Target, ribonuclease P protein component from Lentisphaerota: MVLHCRMSETRTRYRRGRNPAFGKSARLTCQKNLQLVKSQGQKRSGRLCLVLVLKTPPDQQRRVAFLISRRYALSAVLRNRARRLFREAFRQLYAQLPPLWLLMIPRQRMKHCKLPELLEELRGLLADELSRHSS

Starting nanobody: QVQLQESGGGLVQAGGSLRLSCAASGRTDGIIVMGWFRQAPGTEREFVAAILVKYGVPYYADSVKGRFTISIDKAKNTVYLQMNSLKPEDTAVYYCAATRAIRKGVTERYWGQGTQVTVSS

Predicted starting complex, target first:
Amino acid sequence: MVLHCRMSETRTRYRRGRNPAFGKSARLTCQKNLQLVKSQGQKRSGRLCLVLVLKTPPDQQRRVAFLISRRYALSAVLRNRARRLFREAFRQLYAQLPPLWLLMIPRQRMKHCKLPELLEELRGLLADELSRHSS
Amino acid sequence: QVQLQESGGGLVQAGGSLRLSCAASGRTDGIIVMGWFRQAPGTEREFVAAILVKYGVPYYADSVKGRFTISIDKAKNTVYLQMNSLKPEDTAVYYCAATRAIRKGVTERYWGQGTQVTVSS
Repeated sequence: MVLHCRMSETRTRYRRGRNPAFGKSARLTCQKNLQLVKSQGQKRSGRLCLVLVLKTPPDQQRRVAFLISRRYALSAVLRNRARRLFREAFRQLYAQLPPLWLLMIPRQRMKHCKLPELLEELRGLLADELSRHSS
Repeated sequence: QVQLQESGGGLVQAGGSLRLSCAASGRTDGIIVMGWFRQAPGTEREFVAAILVKYGVPYYADSVKGRFTISIDKAKNTVYLQMNSLKPEDTAVYYCAATRAIRKGVTERYWGQGTQVTVSS
């Protein structure tokens, strides 16, 4: 039996204004999909975070996962803060991104950064992908 | 480097079925994903389906879910697209695509010549 990973739109989980879910169908899930990004993604390092970029996503969608481990922080409060920052940063970049899968990993300096700093770094790390074709 | 040969296209009435095949040859070590795109006249090429070669994990565009099934025969380096309940809007040239890992963090995509699928009402 072949184990199937499915990523589909989860429209029933979104609530306007209260706890905005990560953009619809933008979550990268399933261990096999994460392993693909880990093994084949292009690694790009910044001061605040590391990203792995898979520019040829199998499903031709924009998807992201966050790898926020106890090595980064033992405190769940700190891990949740990193998750919120990554989620908001990705949400702000989403419309400008082409199809790709991203894995975002915080570095120690991210514990003290604010969203504008993270966005600036991510725009730099993803500059090629954020460029418009018509330019 | 990688050559992709599609077959199985043709003319079919709405509601009918077709099965496309795509055989990969050449430098097939390192192919990680195979799949299908399609292009109707006056439109951009759009994603249809793909499958992870190692694990057989499939992916589908929303417009074909439940009607199309992708599968792979690893021994033959061949992917198949079973297309059921075909609609006139499925009419297009279908292109096989393969993604090959070239080196750490670098992938390259290869395309077949395309096969015409025409669905008449």

Every structure and outcome here reflects how a predictive model saw the interface, and none was measured experimentally.

## Variant 1: V33I, V106G

In the binder, Val33 of CDR1 rested on target Pro58, and Val106 of CDR3 grazed target Gln40. The swaps left predicted binding about the same, so the starting nanobody remained the parent sequence. Ile33 kept the proline contact, while Gly106 made a backbone-to-backbone hydrogen bond with Gln40, for no evident net gain.

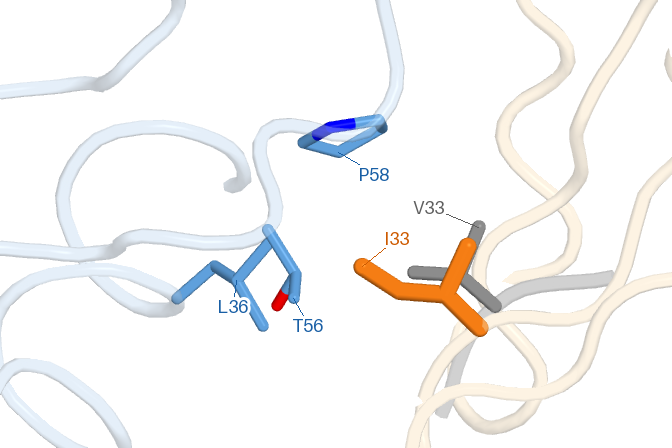
V33I beside target Leu36, Thr56 and Pro58, with the old side chain gray, the new one orange and target residues blue. Here and below, any dashes link polar atoms that lie close in one sampled model; the discussion ignores those that don't recur across predictions.

## Variant 2: G105R, R109K

In CDR3, Gly105 skimmed target Gln40 to Gln42, and Arg109 brushed target Thr56, Pro57 and Gln60. This variant came out behind in the prediction. Arg105 hydrogen-bonded to the target backbone at Lys38 and Gly41 but lay near target Lys43, and binder Thr107 lost its bond to Thr56. That loss and charge repulsion may have outweighed the new bonds.

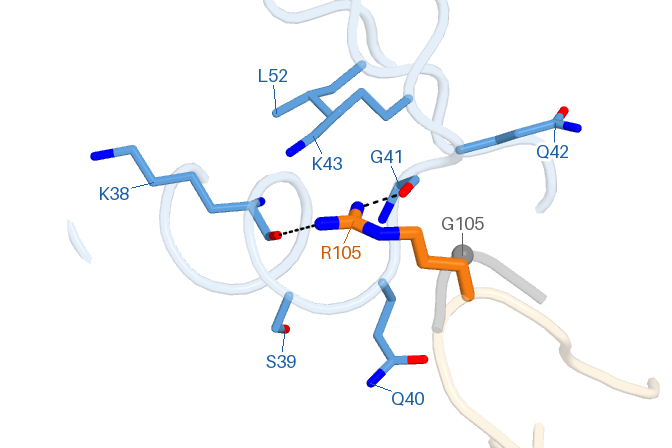
G105R alongside target Lys38 through Lys43.

## Variant 3: T99V, T107S

Both CDR3 threonines met target Thr56, Thr99 only faintly and Thr107 through a hydrogen bond. The swaps were predicted to strengthen binding and entered the parent sequence. Val99 packed against Thr56, Ser107 gave up the bond, and binder Gly105 gained a backbone bond with target Gln40. Valine replaces threonine's hydroxyl with a methyl, which may have fitted better, though neither swap was tested alone.

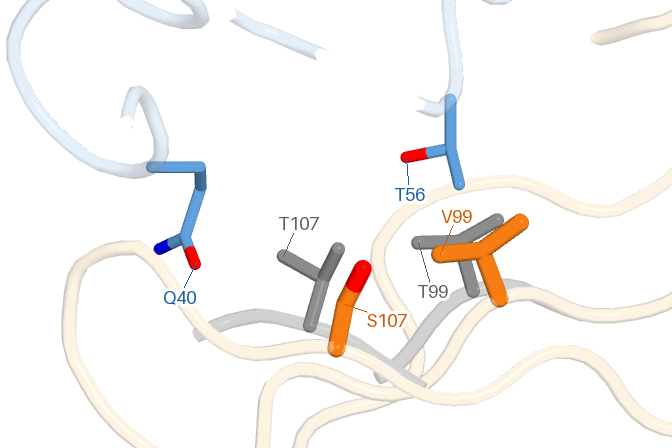
T99V and T107S with target Gln40 and Thr56.

## Variant 4: Y59F, R103N

Tyr59 of CDR2 lay against target Met7, Asn33, Pro58, Asp59 and Trp101, hydrogen-bonding to Asn33. Arg103 of CDR3 grazed target Gln40. Predicted binding weakened sharply. Phe59, lacking the hydroxyl, lost the bond and the Met7 and Asp59 contacts, while Asn103 had no steady partner. Binder Phe47 also left target Pro58 and Gln60, suggesting that the hydroxyl helped seat this whole face.

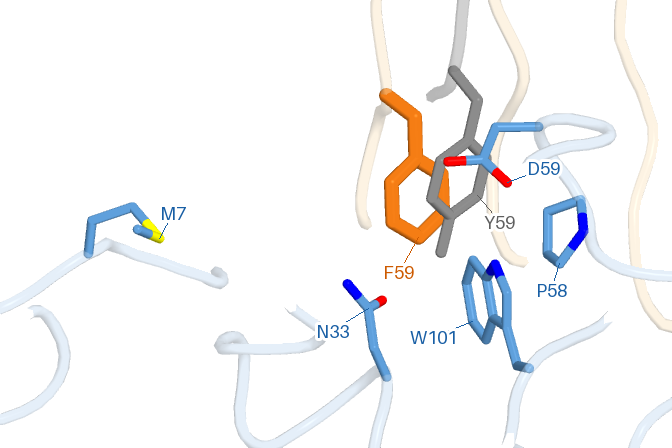
Y59F among target Met7, Asn33, Pro58, Asp59 and Trp101.

## Variant 5: L52P, G105S

Leu52 of CDR2 covered target Pro58, and binder Gly105 bonded to the backbone of target Gln40. The prediction put this variant far behind. The pose shifted, Pro52 made no lasting contact, and Ser105 bonded to the backbone of target Gly41 instead. Proline may have distorted CDR2 as well as removing nonpolar contact, but the serine could also have contributed.

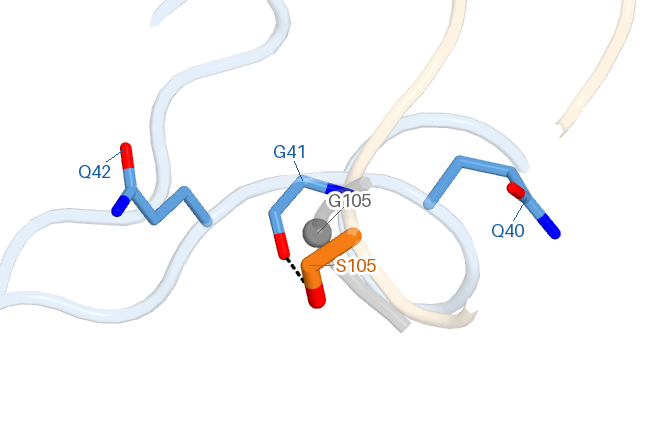
G105S near target Gln40, Gly41 and Gln42.

## Variant 6: V57I, G105S

Val57 of CDR2 touched target Cys5 and Lys32, while binder Gly105 held its backbone bond to target Gln40. These swaps were predicted to weaken binding greatly. Ile57 kept both partners, whereas Ser105 again traded Gln40 for target Gly41 and Gln42. Two large setbacks sharing G105S suggested that the loop benefited from glycine's flexibility, although neither isolated that swap.

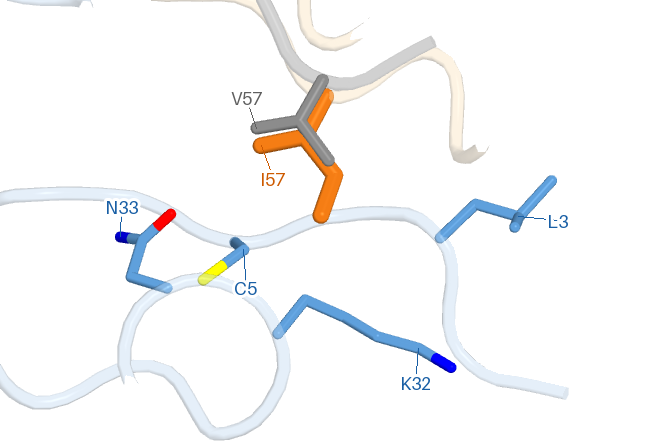
V57I with target Leu3, Cys5, Lys32 and Asn33.

## Variant 7: R103S, S107T

Binder Arg103 and Ser107 lightly touched target Gln40 and Thr56, respectively. The variant drew about level in the prediction and was not kept. Ser103 had no steady contact. Thr107 restored the hydrogen bond to Thr56, but binder Lys104 and Gly105 lost theirs to the target backbone, perhaps cancelling the gain.

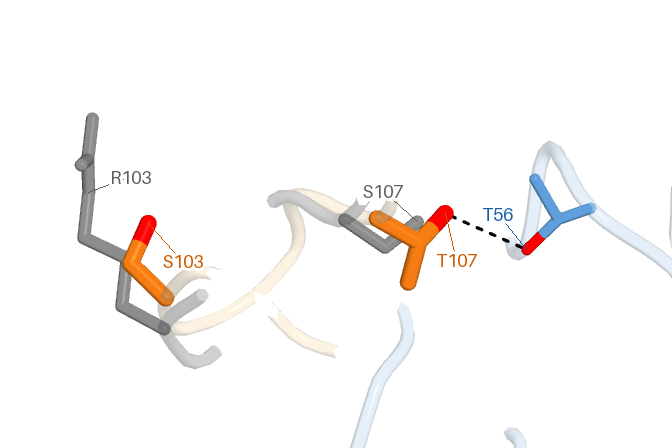
R103S and S107T with target Thr56.

## Variant 8: I32Y, S107T

Ile32 of CDR1 leaned on target Gln40, and binder Ser107 just reached target Thr56. Predicted binding hardly moved, and the parent sequence stood. Tyr32 added contact with target Leu36, and both new residues hydrogen-bonded to Thr56. In a possible trade-off, binder Phe47 left target Pro58 and binder Gly105 lost its Gln40 bond.

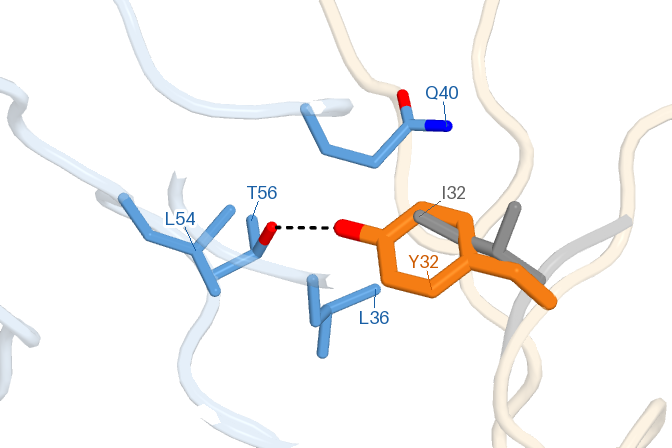
I32Y among target Leu36, Gln40, Leu54 and Thr56.

## Variant 9: K104P, E108Y

In CDR3, Lys104 bonded to the backbone of target Lys38 and touched target Ser39, while Glu108 had no steady partner. The pair came out ahead in the prediction and was carried forward. Pro104 only skimmed target Ser39 to Gly41, and Tyr108 made no lasting contact, so contacts did not explain the gain. Proline may have stiffened the loop in a useful shape.

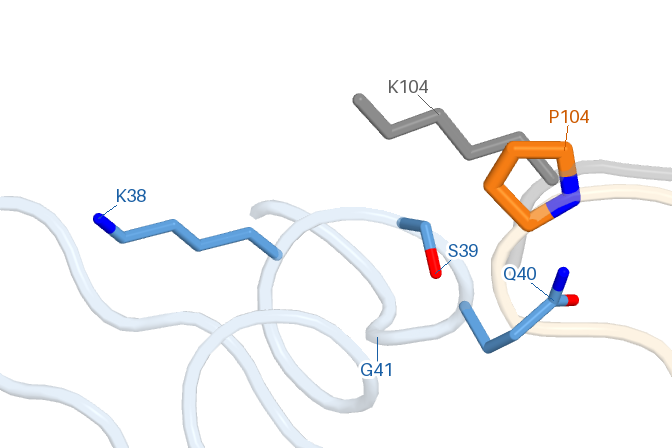
K104P alongside target Lys38 through Gly41.

## Variant 10: P58M, Y59G

Binder Pro58 had no stable target contact, whereas neighboring Tyr59 engaged the patch around target Asn33, Pro58 and Trp101. A large drop in predicted binding followed. The pose shifted, Met58 found no steady partner, and Gly59 merely brushed target Met7. Losing both ring and hydroxyl was the likeliest cause.

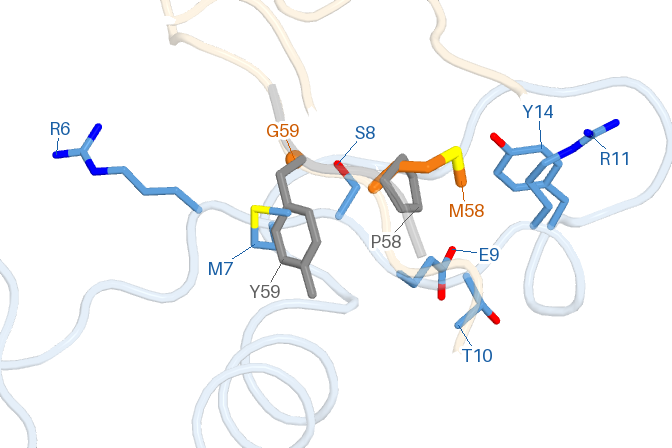
P58M and Y59G near target Arg6 through Arg11 and Tyr14, with the old binder laid onto the new pose.

## Variant 11: V99Q, R103V

Binder Val99 sat against target Thr56, and binder Arg103 grazed target Gln40. The variant fell far behind in the prediction. Gln99 hydrogen-bonded to Thr56 and Val103 had no steady contact, while binder Leu52 left target Pro58 and binder Gly105 lost its Gln40 bond. The longer, polar glutamine may have formed its bonds at the expense of the surrounding fit.

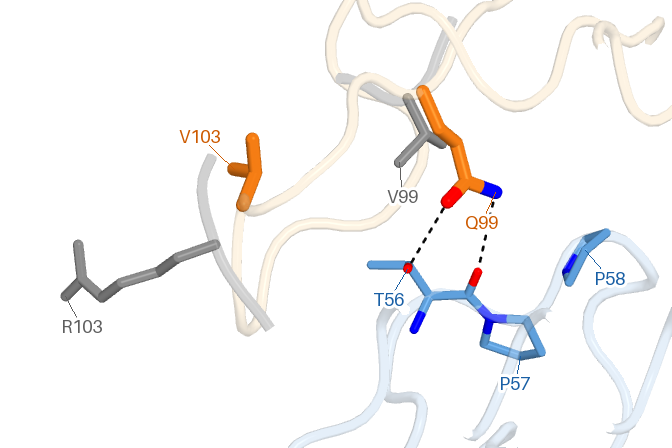
V99Q and R103V with target Thr56, Pro57 and Pro58.

## Variant 12: I32Q, A50H

Binder Ile32 rested on target Gln40, and Ala50 of CDR2 just reached target Pro58. Binding was predicted to be much weaker. No reliable pose emerged, so new contacts could not be assigned. Histidine may have been too bulky beside Pro58, though the swap at 32 could also have mattered.

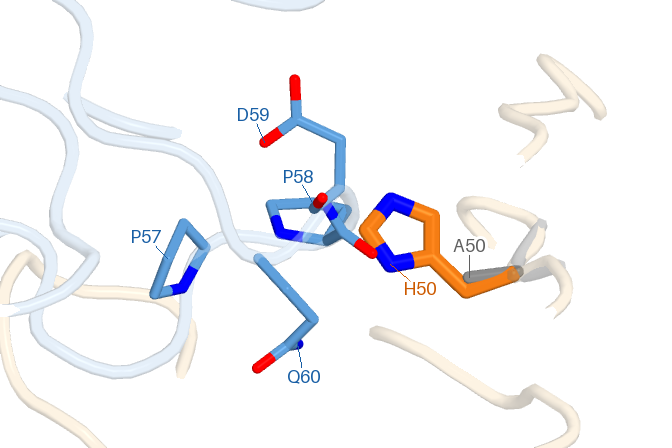
A50H near target Pro57 through Gln60, with the variant laid onto the parent's pose.

## Variant 13: L52I, G105R

Binder Leu52 contacted target Pro58, and binder Gly105 shared a backbone bond with target Gln40. In the prediction, the variant trailed the parent sequence. Ile52 touched target Leu36 instead, and Arg105 again bonded to the target backbone near the like-charged target Lys43. As with serine, giving up glycine may itself have been costly.

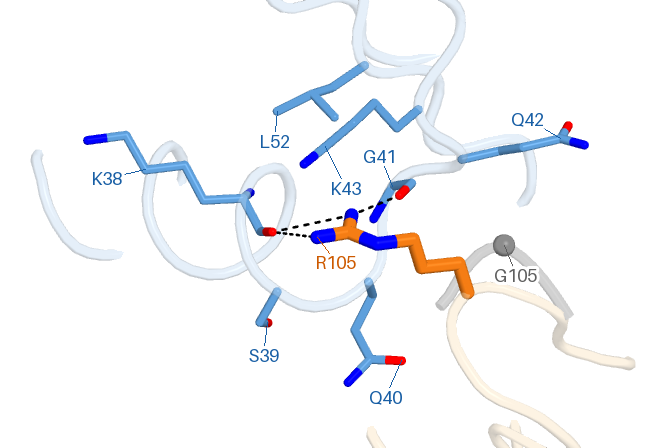
G105R beside target Lys38 through Lys43.

## Variant 14: A50V, P104D

Binder Ala50 and Pro104 made only glancing contacts, with target Pro58 and target Ser39 to Gly41, respectively. The swaps were predicted to weaken binding severely, leaving no trustworthy pose. This second setback with a larger residue at 50 hinted at limited room, although losing the proline may also have loosened CDR3.

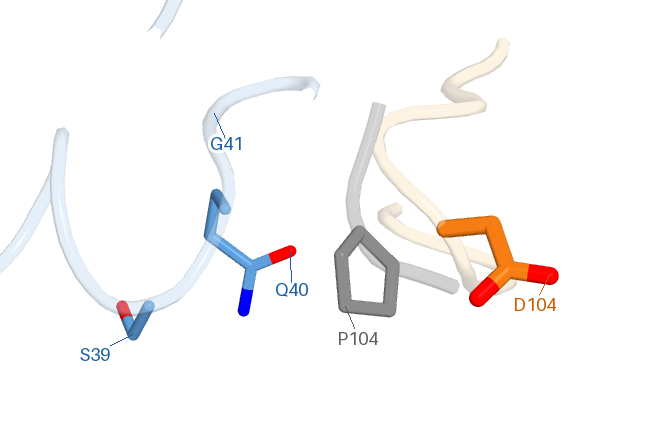
P104D near target Ser39, Gln40 and Gly41, with the variant laid onto the parent's pose.

## Variant 15: V33I, L52W

Binder Val33 and Leu52 both lay against target Pro58. Predicted binding strengthened, and both swaps joined the parent sequence. Ile33 stayed on Pro58, now joined by binder Ala50, while Trp52 spread across Lys32, Gln35 and Leu36 of a target helix. Binder Tyr55 also reached Gln35. The broader helix coverage plausibly outweighed lost contacts with target Cys5 and Met7 and the loss of binder Gly105's backbone bond, though the tryptophan was never tested alone.

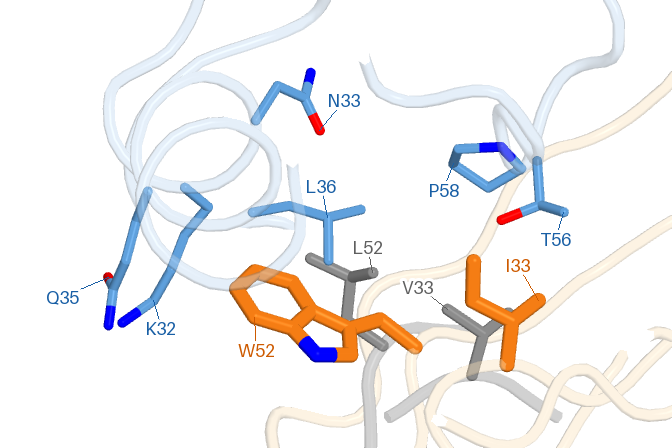
V33I and L52W with target Lys32, Gln35, Leu36 and Pro58.

## Variant 16: P58Y, Y59W

Binder Pro58 lacked a steady partner, while binder Tyr59 bonded to target Asn33 and touched target Pro58, Asp59 and Trp101. The variant came out far behind in the prediction. Tyr58 reached target His4 and Trp59 still bonded to Asn33, but the pose shifted, separating binder Tyr55 from target Gln35 and binder Val99 from target Thr56. The larger rings probably could not fit the earlier arrangement.

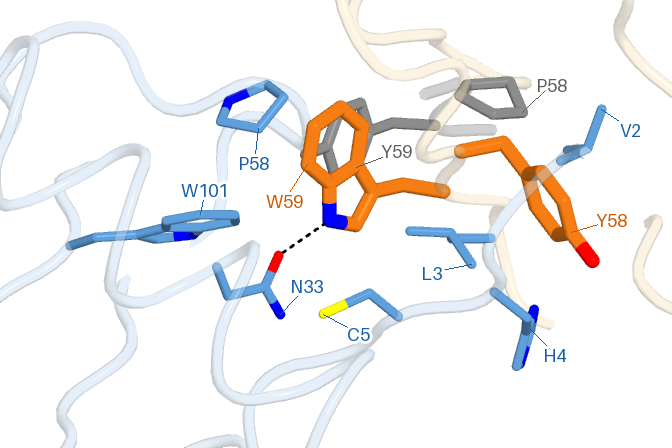
P58Y and Y59W with target Val2 through Cys5, Asn33, Pro58 and Trp101.

## The resulting design

The best design overall was variant 15: QVQLQESGGGLVQAGGSLRLSCAASGRTDGIIIMGWFRQAPGTEREFVAAIWVKYGVPYYADSVKGRFTISIDKAKNTVYLQMNSLKPEDTAVYYCAAVRAIRPGVSYRYWGQGTQVTVSS

It carried V33I, L52W, T99V, K104P, T107S and E108Y, and came out far ahead of the start in the prediction, with a confidently modelled interface.

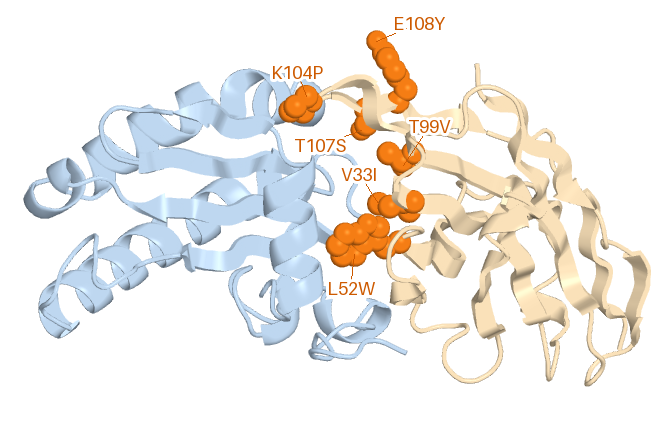
The final complex, with the target pale blue, the binder pale orange and side chains changed from the start as orange spheres.

## What this target wants

The predictions favored a nonpolar surround for target Pro58, built from binder Ile33, Phe47, a small Ala50 and Tyr59, with framework Phe37 and Phe47 against target Gln60. Tyrosine at binder position 59 supplied both a fitting ring and a hydrogen bond to target Asn33, and every variant replacing it fell far behind. The best design also laid aromatic Trp52 and Tyr55 on the target helix, Val57 on target Lys32, Ile32 on target Gln40 and compact Val99 on target Thr56, with proline at 104 and glycine at 105 in CDR3.

Because swaps came in pairs, these single-position preferences remain inferences. The predictions disfavored variants with bulk at binder position 50, proline at 52, glutamine at 99, or serine or arginine at 105. Extra hydrogen bonds brought no predicted benefit when they came with a shifted pose or a like charge nearby.